Engineer: An arginine juts from a helix at this site on a bacterial ferrous iron transporter FeoA-like domain-containing protein, and a 90-residue minibinder is modelled against it.

The target sequence is: MTHDKKKTPKILALVQAPPGVPLKLVSIDGGQGVRQRLFALGLHIEDTIELQSQAILRGPVLVHNLASNTSIALGRGVAQKIVVERLDER

The starting binder is: SNNNDGFTVTVQHDLDKDKPDDPITIIEDIKEKGGPPTYLNVTVDPDEAENVIINFILPSGVRIRIRIRAIYDSEKQEYNVVVRVEEIPQ

A model of the two together, with the target as the first chain:
């Protein structure tokens, strides 16, 4: 636990993450179908990802996987189930 | 059809009427005239698939808006996925 230096939580749902910030994928809070599908798309626990800034407000989020240099669009319902950690404190 | 002013778009999807609660993936292969294809995976809950709007930047730097509509045909008991792509002014 660190002292809060910002209003934004360090651990948050992907749907709430700021764009252009490196994020570590911590967990997927969904059923087996969600986990299997995201694994097949190359989203694995501990991957470093970013949200892209061109996403439409309240539309799907555009996720860039920095390890594989690939991008996918995730609906907000799906993105709400993905827990990430912001890596920008350093 | 859904050919879109200088873009060729082909679409694959895994919408399944027997799995109405599982997220689905829609894969778009978007090709500029004379250019290589760009693949985009879109994963959404089925209710979101009825109207998906994505702003996306192609590798060429061209900005596009992608509109996806999944339309259920109750007589054929199958989904028809319609994709429209248009260029966004800078």
């Amino acid at each position: 636990m660190t002292h809060d230096k910002k209003k934004t939580p360090k651990i948050l749902a992907l749907v709430q993450a700021p764009p252009g910030v490196p994020l570590k994928l911590v967990s997927i809070d969904g059923g087996q179908g969600v986990r299997q599908r995201l694994f097949a798309l190359g989203l694995h626990i501990e991957d470093t990802i970013e949200l892209q800034s061109q996403a439409i407000l309240r539309g799907p989020v555009l996720v860039h996987n920095l390890a594989s240099n690939t991008s996918i669009a995730l609906g907000r319902g799906v993105a709400q189930k993905i827990v990430v950690e912001r890596l920008d404190e350093r | 059809s859904n050919n879109n002013d200088g873009f060729t778009v082909t679409v694959q999807h895994d919408l399944d009427k027997d799995k109405p609660d599982d997220p689905i993936t829609i894969i778009e292969d978007i090709k500029e005239k004379g250019g290589p294809p760009t693949y985009l995976n879109v994963t959404v809950d089925p209710d979101e698939a009825e109207n998906v709007i994505i702003n996306f930047i192609l590798p060429s730097g061209v900005r596009i808006r992608i509109r996806i509509r999944a339309i259920y045909d109750s007589e054929k008991q199958e989904y028809n996925v319609v994709v429209r792509v248009e260029e966004i002014p800078q």

How do they meet?

Analyst: The structures and outcomes here are all computed, with none measured by experiment. That arginine, target Arg37, forms a salt bridge with binder Asp14 and hydrogen bonds with binder Thr25 and the Pro23 backbone. The binder's third strand pairs with the target backbone at Ala73 and Gly75, while its fourth lies against target Ile56, Pro60 and Leu62.

Engineer: Pro23Glu, in a binder loop: keep or toss, binding-wise?

Analyst: Toss; predicted binding is far worse. Pro23 rests against target Val34 and Val78, and with glutamate the binder cannot be placed reliably. A charged, flexible side chain probably suits those nonpolar valines poorly.

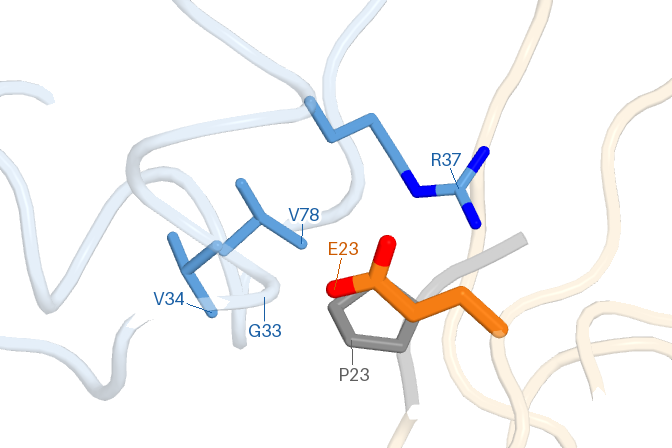
Pro23Glu laid onto the earlier pose, with the old side chain gray, the new one orange, and target Gly33, Val34, Arg37 and Val78 blue. The close-ups each come from a single predicted structure, whose polar contacts are dashed; the text counts only contacts that most of the models share.

Engineer: In which direction does Asn41Pro, on the binder's third strand, shift affinity?

Analyst: Downward; predicted affinity drops sharply. Asn41 touches target Leu41 and Ile72 and shares a backbone hydrogen bond with target Ala73. The variant has no dependable docked structure. Proline restricts the backbone, which this strand may tolerate poorly in its present sequence.

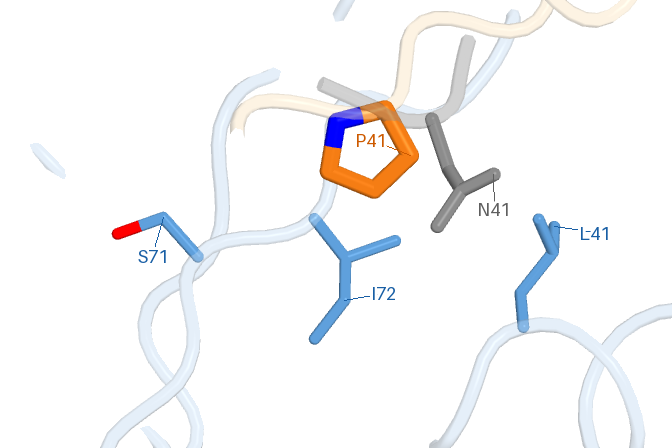
Asn41Pro beside target Leu41, Ser71 and Ile72.

Engineer: Would Asn41Pro/Thr43Leu, both on that strand, be a stronger or a weaker candidate?

Analyst: Far stronger, the prediction suggests, and it becomes the current lead. Thr43 offers only backbone hydrogen bonds to target Ala73 and Gly75. Leu43 keeps them and reaches into a pocket of target Arg37, Leu38, Leu41, Leu74 and Val78. Pro41 retains the asparagine's contacts, while binder Thr25 gains target Leu41 and binder Ile54 gains target Ala73.

Since the proline alone fares badly, leucine accounts for the turnaround, probably by burying nonpolar surface. Whether proline beats asparagine once leucine is present remains open.

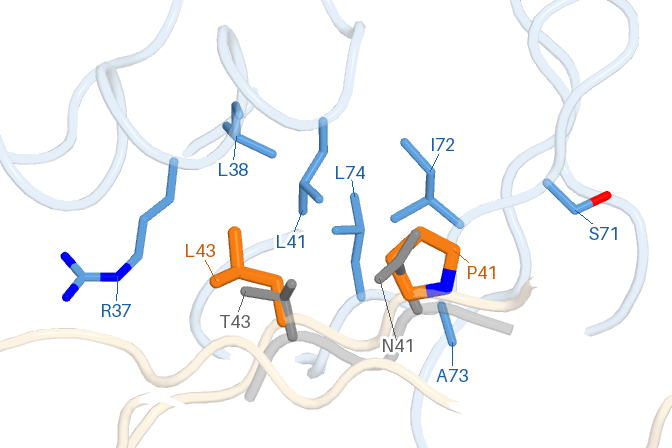
Asn41Pro/Thr43Leu among target Arg37, Leu38, Leu41, Ile72, Ala73 and Leu74.

Engineer: Would you keep or drop Ile54Met, on the binder's fourth strand?

Analyst: Either way; predicted binding hardly shifts, so the current lead stays. Methionine holds isoleucine's contact with target Ala73 and also reaches Pro60. The binder's Asn55 backbone gains a hydrogen bond to target Gln54, but its Ile53 leaves target Ile56. The gains and the loss may cancel.

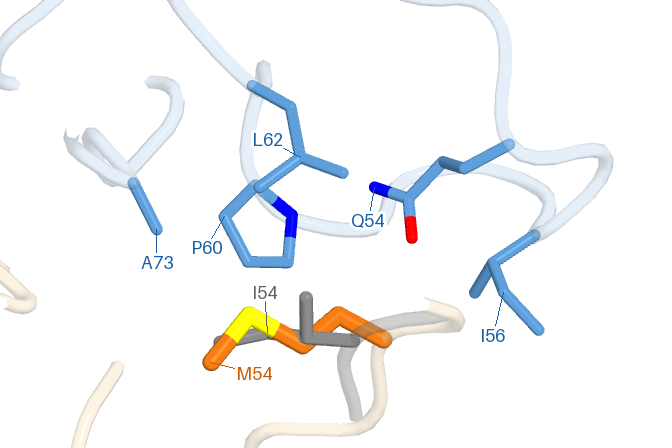
Ile54Met with target Gln54, Ile56, Pro60, Leu62 and Ala73.

Engineer: Leu40Tyr/Leu43Val, on the third strand: keep or toss?

Analyst: Toss; modelled binding worsens greatly. Tyr40 keeps target Ser71 but loses Ile72. Val43 preserves the backbone bonds and still touches target Leu38, Leu74 and Val78, yet falls short of Arg37 and Leu41. Binder Ile54 picks up target Leu62, to little avail. An underfilled pocket is a plausible cause, though either change could be responsible.

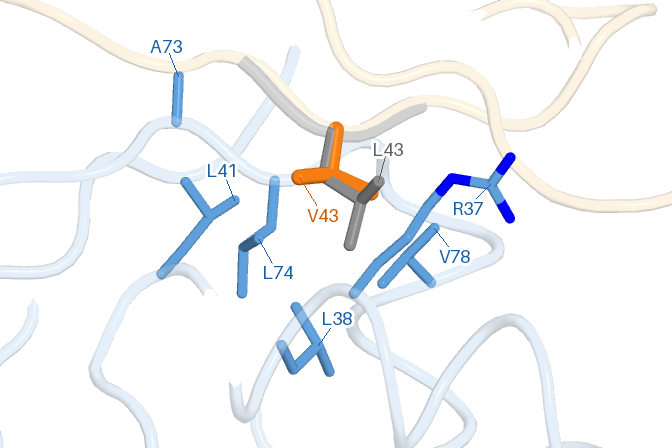
Leu43Val among target Arg37, Leu38, Leu41, Leu74 and Val78.

Engineer: Which way does affinity move with Thr25Val, on the binder's second strand?

Analyst: Downward, by a large predicted margin. In the current lead Thr25 leans on target Leu41, and with valine no convincing complex emerges. The change swaps a hydroxyl for a methyl near target Arg37, which may be unwelcome, but the contacts do not settle the cause.

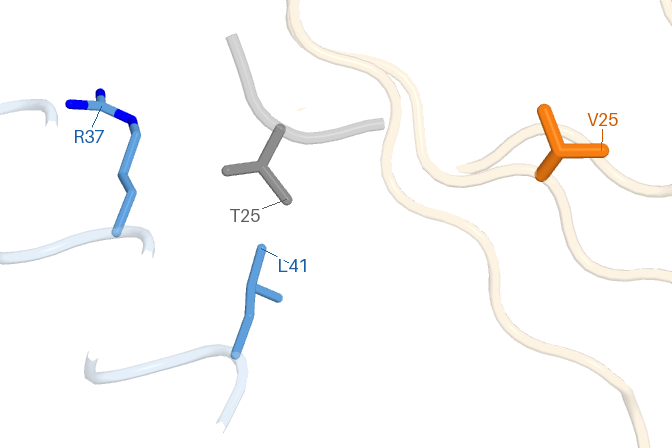
Thr25Val laid onto the earlier pose beside target Arg37 and Leu41.

Engineer: Is Leu15His, in a binder loop, a stronger or a weaker candidate?

Analyst: Stronger, as modelled, and His15 joins Pro41 and Leu43 in the current lead. Leu15 has no consistent target contact, whereas histidine just grazes target Arg37. Meanwhile the binder's Pro23 backbone loses its hydrogen bond to that arginine. A more polar residue may suit the rim of the interface, but these contacts hardly explain the gain.

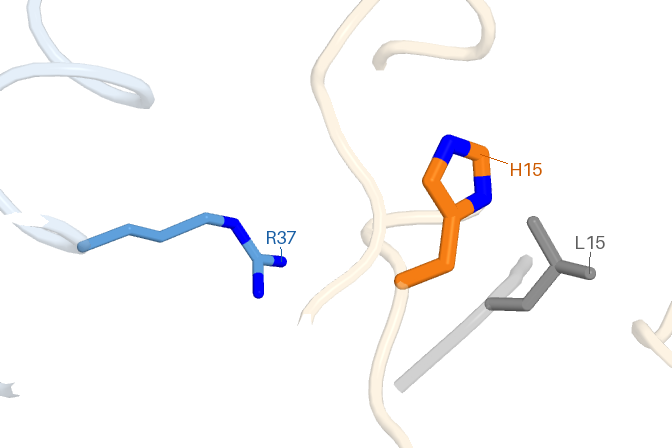
Leu15His near target Arg37.

Engineer: Would you keep the Thr25Ala variant or drop it?

Analyst: Either way; computed binding is about the same, and threonine stays. In the current lead Thr25 hydrogen-bonds to target Arg37 and touches target Leu41. Alanine simply rests against the arginine, and binder Phe56 gains target Ser71. So the hydroxyl looks dispensable here, and valine's trouble may lie in its extra methyl, although that variant also lacks His15.

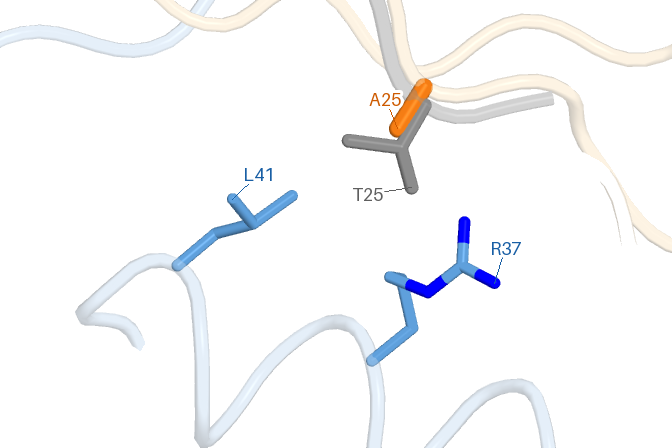
Thr25Ala beside target Arg37 and Leu41.

Engineer: Asp22Ile/Leu43Thr, in a loop and the third strand: keep or toss?

Analyst: Toss; binding is expected to be much worse. Asp22 only skims target Gly33, while Leu43 fills the pocket, and the variant yields no trustworthy placement. I suspect the short, polar threonine, given how Asn41Pro fares with Thr43, but the loop change is not separated from it.

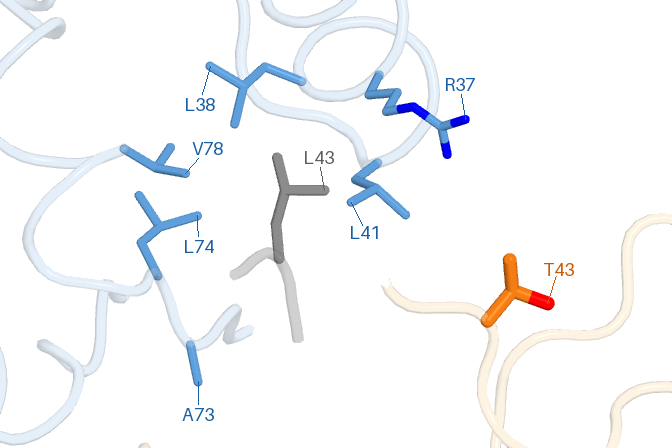
Leu43Thr laid onto the earlier pose among target Arg37, Leu38, Leu41, Leu74 and Val78.

Engineer: Predict the direction for Asn55Ser, on the binder's fourth strand.

Analyst: Neither direction; predicted affinity is about unchanged, so the current lead stands. Asn55 brushes target Ile56 and Leu62, while Ser55 instead hydrogen-bonds to target Gln54 through its own backbone. This side chain seems to contribute little.

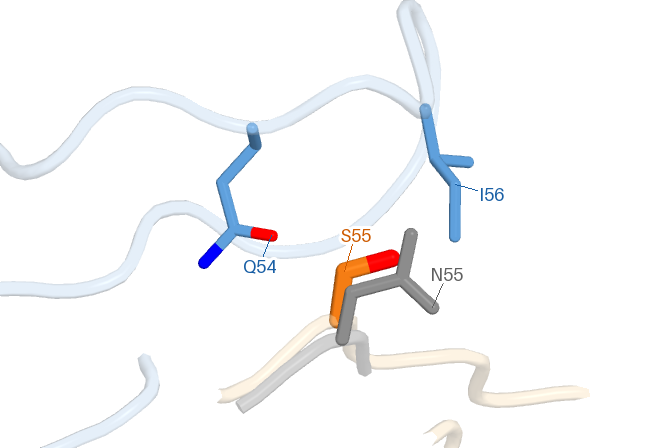
Asn55Ser near target Gln54 and Ile56.

Engineer: Would Val44Leu/Asn55Asp, on the third and fourth strands, be stronger or weaker?

Analyst: Neither; it is modelled as equivalent and is not carried forward. Like valine, Leu44 only skirts target Gly75 and Val78, adding a faint touch on Pro60. Asp55 settles more firmly on target Ile56. Binder Asp45 gains a salt bridge with target Lys81, binder Pro23 trades target Val78 for Arg37, and binder Ile54 loses target Ala73. Contacts seem to be redistributed without net benefit.

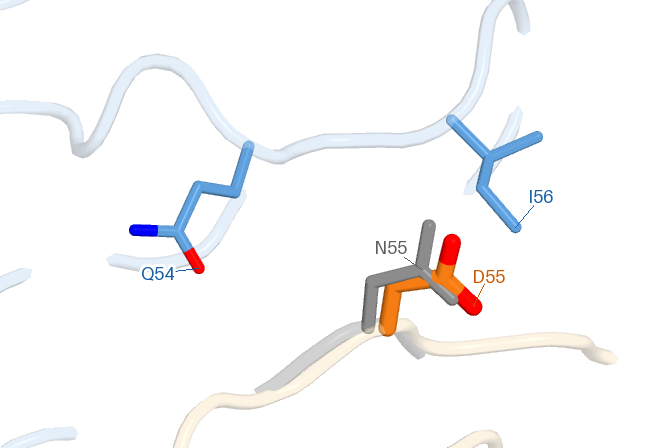
Asn55Asp near target Gln54 and Ile56.

Engineer: Would you keep Leu43Lys or drop it?

Analyst: Drop it; predicted binding suffers badly. Leucine nestles among target Leu38, Leu41, Leu74 and Val78, whereas the lysine variant finds no reliable fit. Lysine would probably have to bury a positive charge in those greasy surroundings, next to the positive target Arg37.

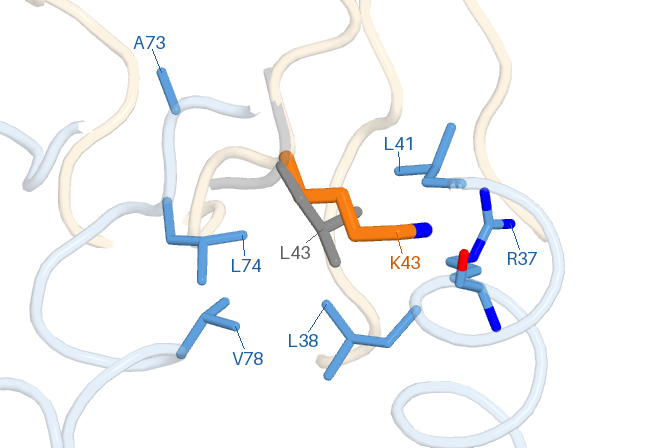
Leu43Lys laid onto the earlier pose among target Arg37, Leu38, Leu41, Leu74 and Val78.

Engineer: Asp22Tyr/Pro41Ile: keep or toss, binding-wise?

Analyst: Toss; computed binding is far poorer. Tyr22 sits closer against target Gly33 than aspartate does, and binder Val44 closes on target Gly75. Ile41 keeps target Leu41 and the backbone bond to Ala73, but both it and binder Leu40 lose target Ile72. Uncovering that nonpolar side chain may be costly, as it also accompanies Leu40Tyr/Leu43Val. Neither change can be blamed alone.

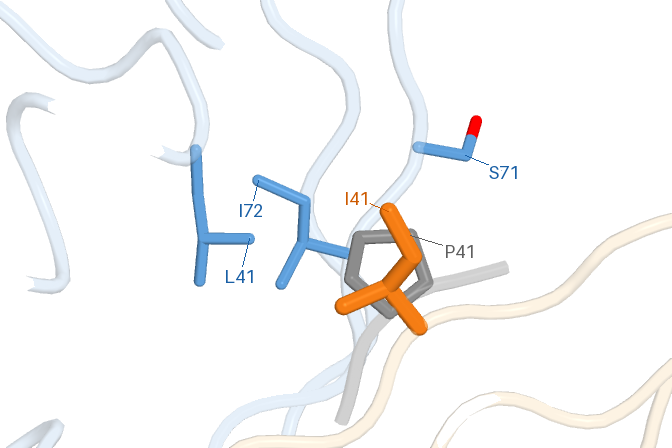
Pro41Ile beside target Leu41, Ser71 and Ile72.

Engineer: Where does Thr25Ile/Leu43Glu send affinity?

Analyst: Downward; a steep fall is predicted. Thr25 bonds to target Arg37 and Leu43 occupies the pocket, but the variant's position is too uncertain to assign contacts. Burying glutamate would mean stripping water from a charge, and isoleucine is branched and nonpolar like the valine that fares badly at binder position 25. Either could hurt.

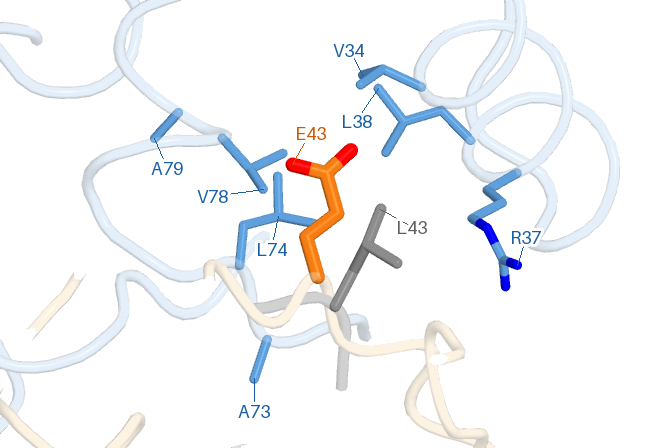
Leu43Glu laid onto the earlier pose among target Val34, Arg37, Leu38, Leu74 and Val78.

Engineer: Is Leu43Phe/Asp45His, on the third strand and the loop after it, stronger or weaker?

Analyst: Neither; the prediction is about level, and the current lead remains. Phe43 keeps all of leucine's contacts and extends to target Val34. Asp45 lightly touches target Gly77, Val78 and Lys81, whereas His45 presses on the first two. Binder Val44 also draws up to target Gly75. The pocket apparently accepts a larger nonpolar group, at least alongside His45.

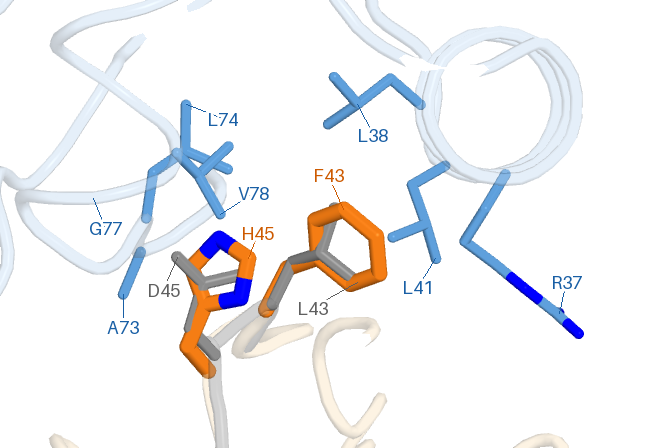
Leu43Phe/Asp45His with target Arg37, Leu38, Leu41, Leu74, Gly77 and Val78.

Engineer: Would you keep or drop Pro23Lys/Ile27Asp, in a loop and the second strand?

Analyst: Drop it; modelled binding suffers heavily. Pro23 covers target Val34 and Val78, and Ile27 just reaches target Leu41. With both charged, no credible docking results. That fits the inference from Pro23Glu that the valines prefer a nonpolar partner, though Asp27 could also unsettle its strand.

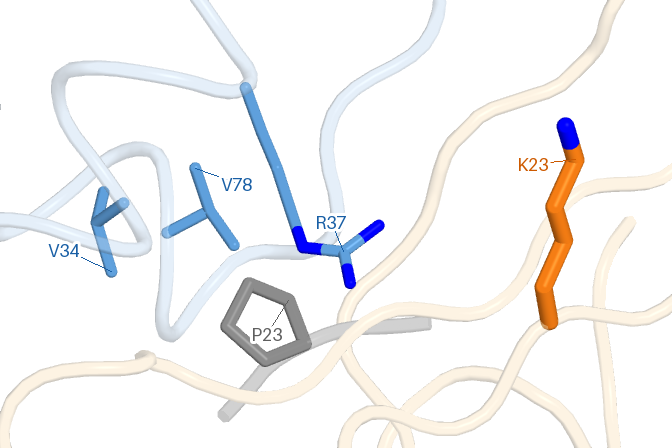
Pro23Lys laid onto the earlier pose near target Val34, Arg37 and Val78.

Engineer: In which direction does Glu48Gln, in a binder loop, shift affinity?

Analyst: Neither; expected affinity is much the same, and glutamate stays. Glu48 lies against target Gly75 and hydrogen-bonds to the backbone of Arg76 and Gly77. Glutamine keeps only the Gly77 bond, which suggests that a neutral polar group is enough at the start of this target helix.

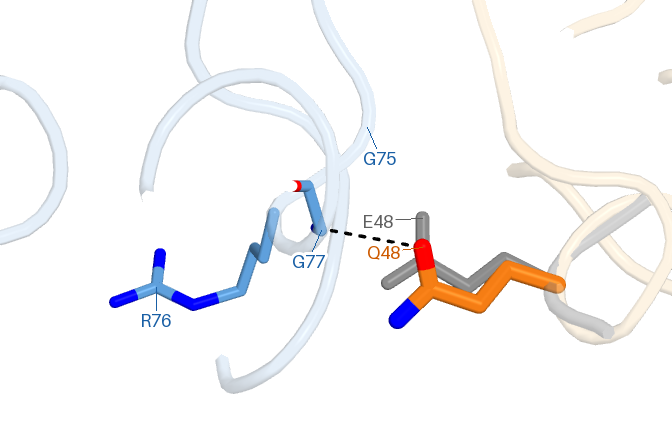
Glu48Gln beside target Gly75, Arg76 and Gly77.

Engineer: Would Val42Ile, on the third strand, be a stronger or a weaker candidate?

Analyst: Neither; predicted binding is comparable, so valine is retained. Both side chains rest on target Ala73, and isoleucine's extra carbon finds no new partner.

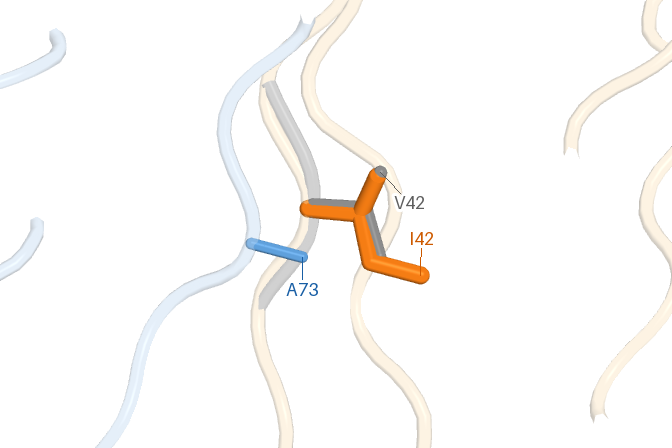
Val42Ile beside target Ala73.

Engineer: Which design ranks best overall?

Analyst: Leu15His/Asn41Pro/Thr43Leu, with a confidently modelled interface and far better predicted binding than the start.

Its sequence is: SNNNDGFTVTVQHDHDKDKPDDPITIIEDIKEKGGPPTYLPVLVDPDEAENVIINFILPSGVRIRIRIRAIYDSEKQEYNVVVRVEEIPQ

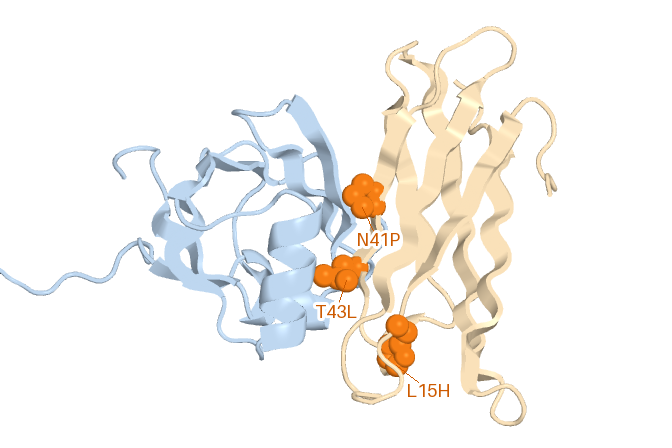
The whole final complex, with the target pale blue, the binder pale orange, and the Leu15His/Asn41Pro/Thr43Leu side chains as orange spheres.

Engineer: What does this target want from a binder?

Analyst: The predictions favor a strand that pairs with the target backbone at Ala73 and Gly75 and places a sizeable nonpolar side chain at binder position 43, among target Arg37, Leu38, Leu41, Leu74 and Val78. Leucine serves, as does phenylalanine alongside His45. Around that anchor, binder Leu40 and Pro41 cover target Ile72, binder Pro23 covers target Val34 and Val78, and binder Asp14 pairs with target Arg37. Binder position 25 takes threonine or alanine, and position 48 takes glutamate or glutamine to meet the target backbone. The fourth strand adds nonpolar contact with target Ile56, Pro60 and Leu62, and binder positions 42, 44, 54 and 55 tolerate modest changes.

The predictions disfavor charge at binder positions 23 and 43 and valine at 25. Less certainly, because the evidence comes mostly from paired changes, they also disfavor a short side chain at 43 and leaving target Ile72 uncovered.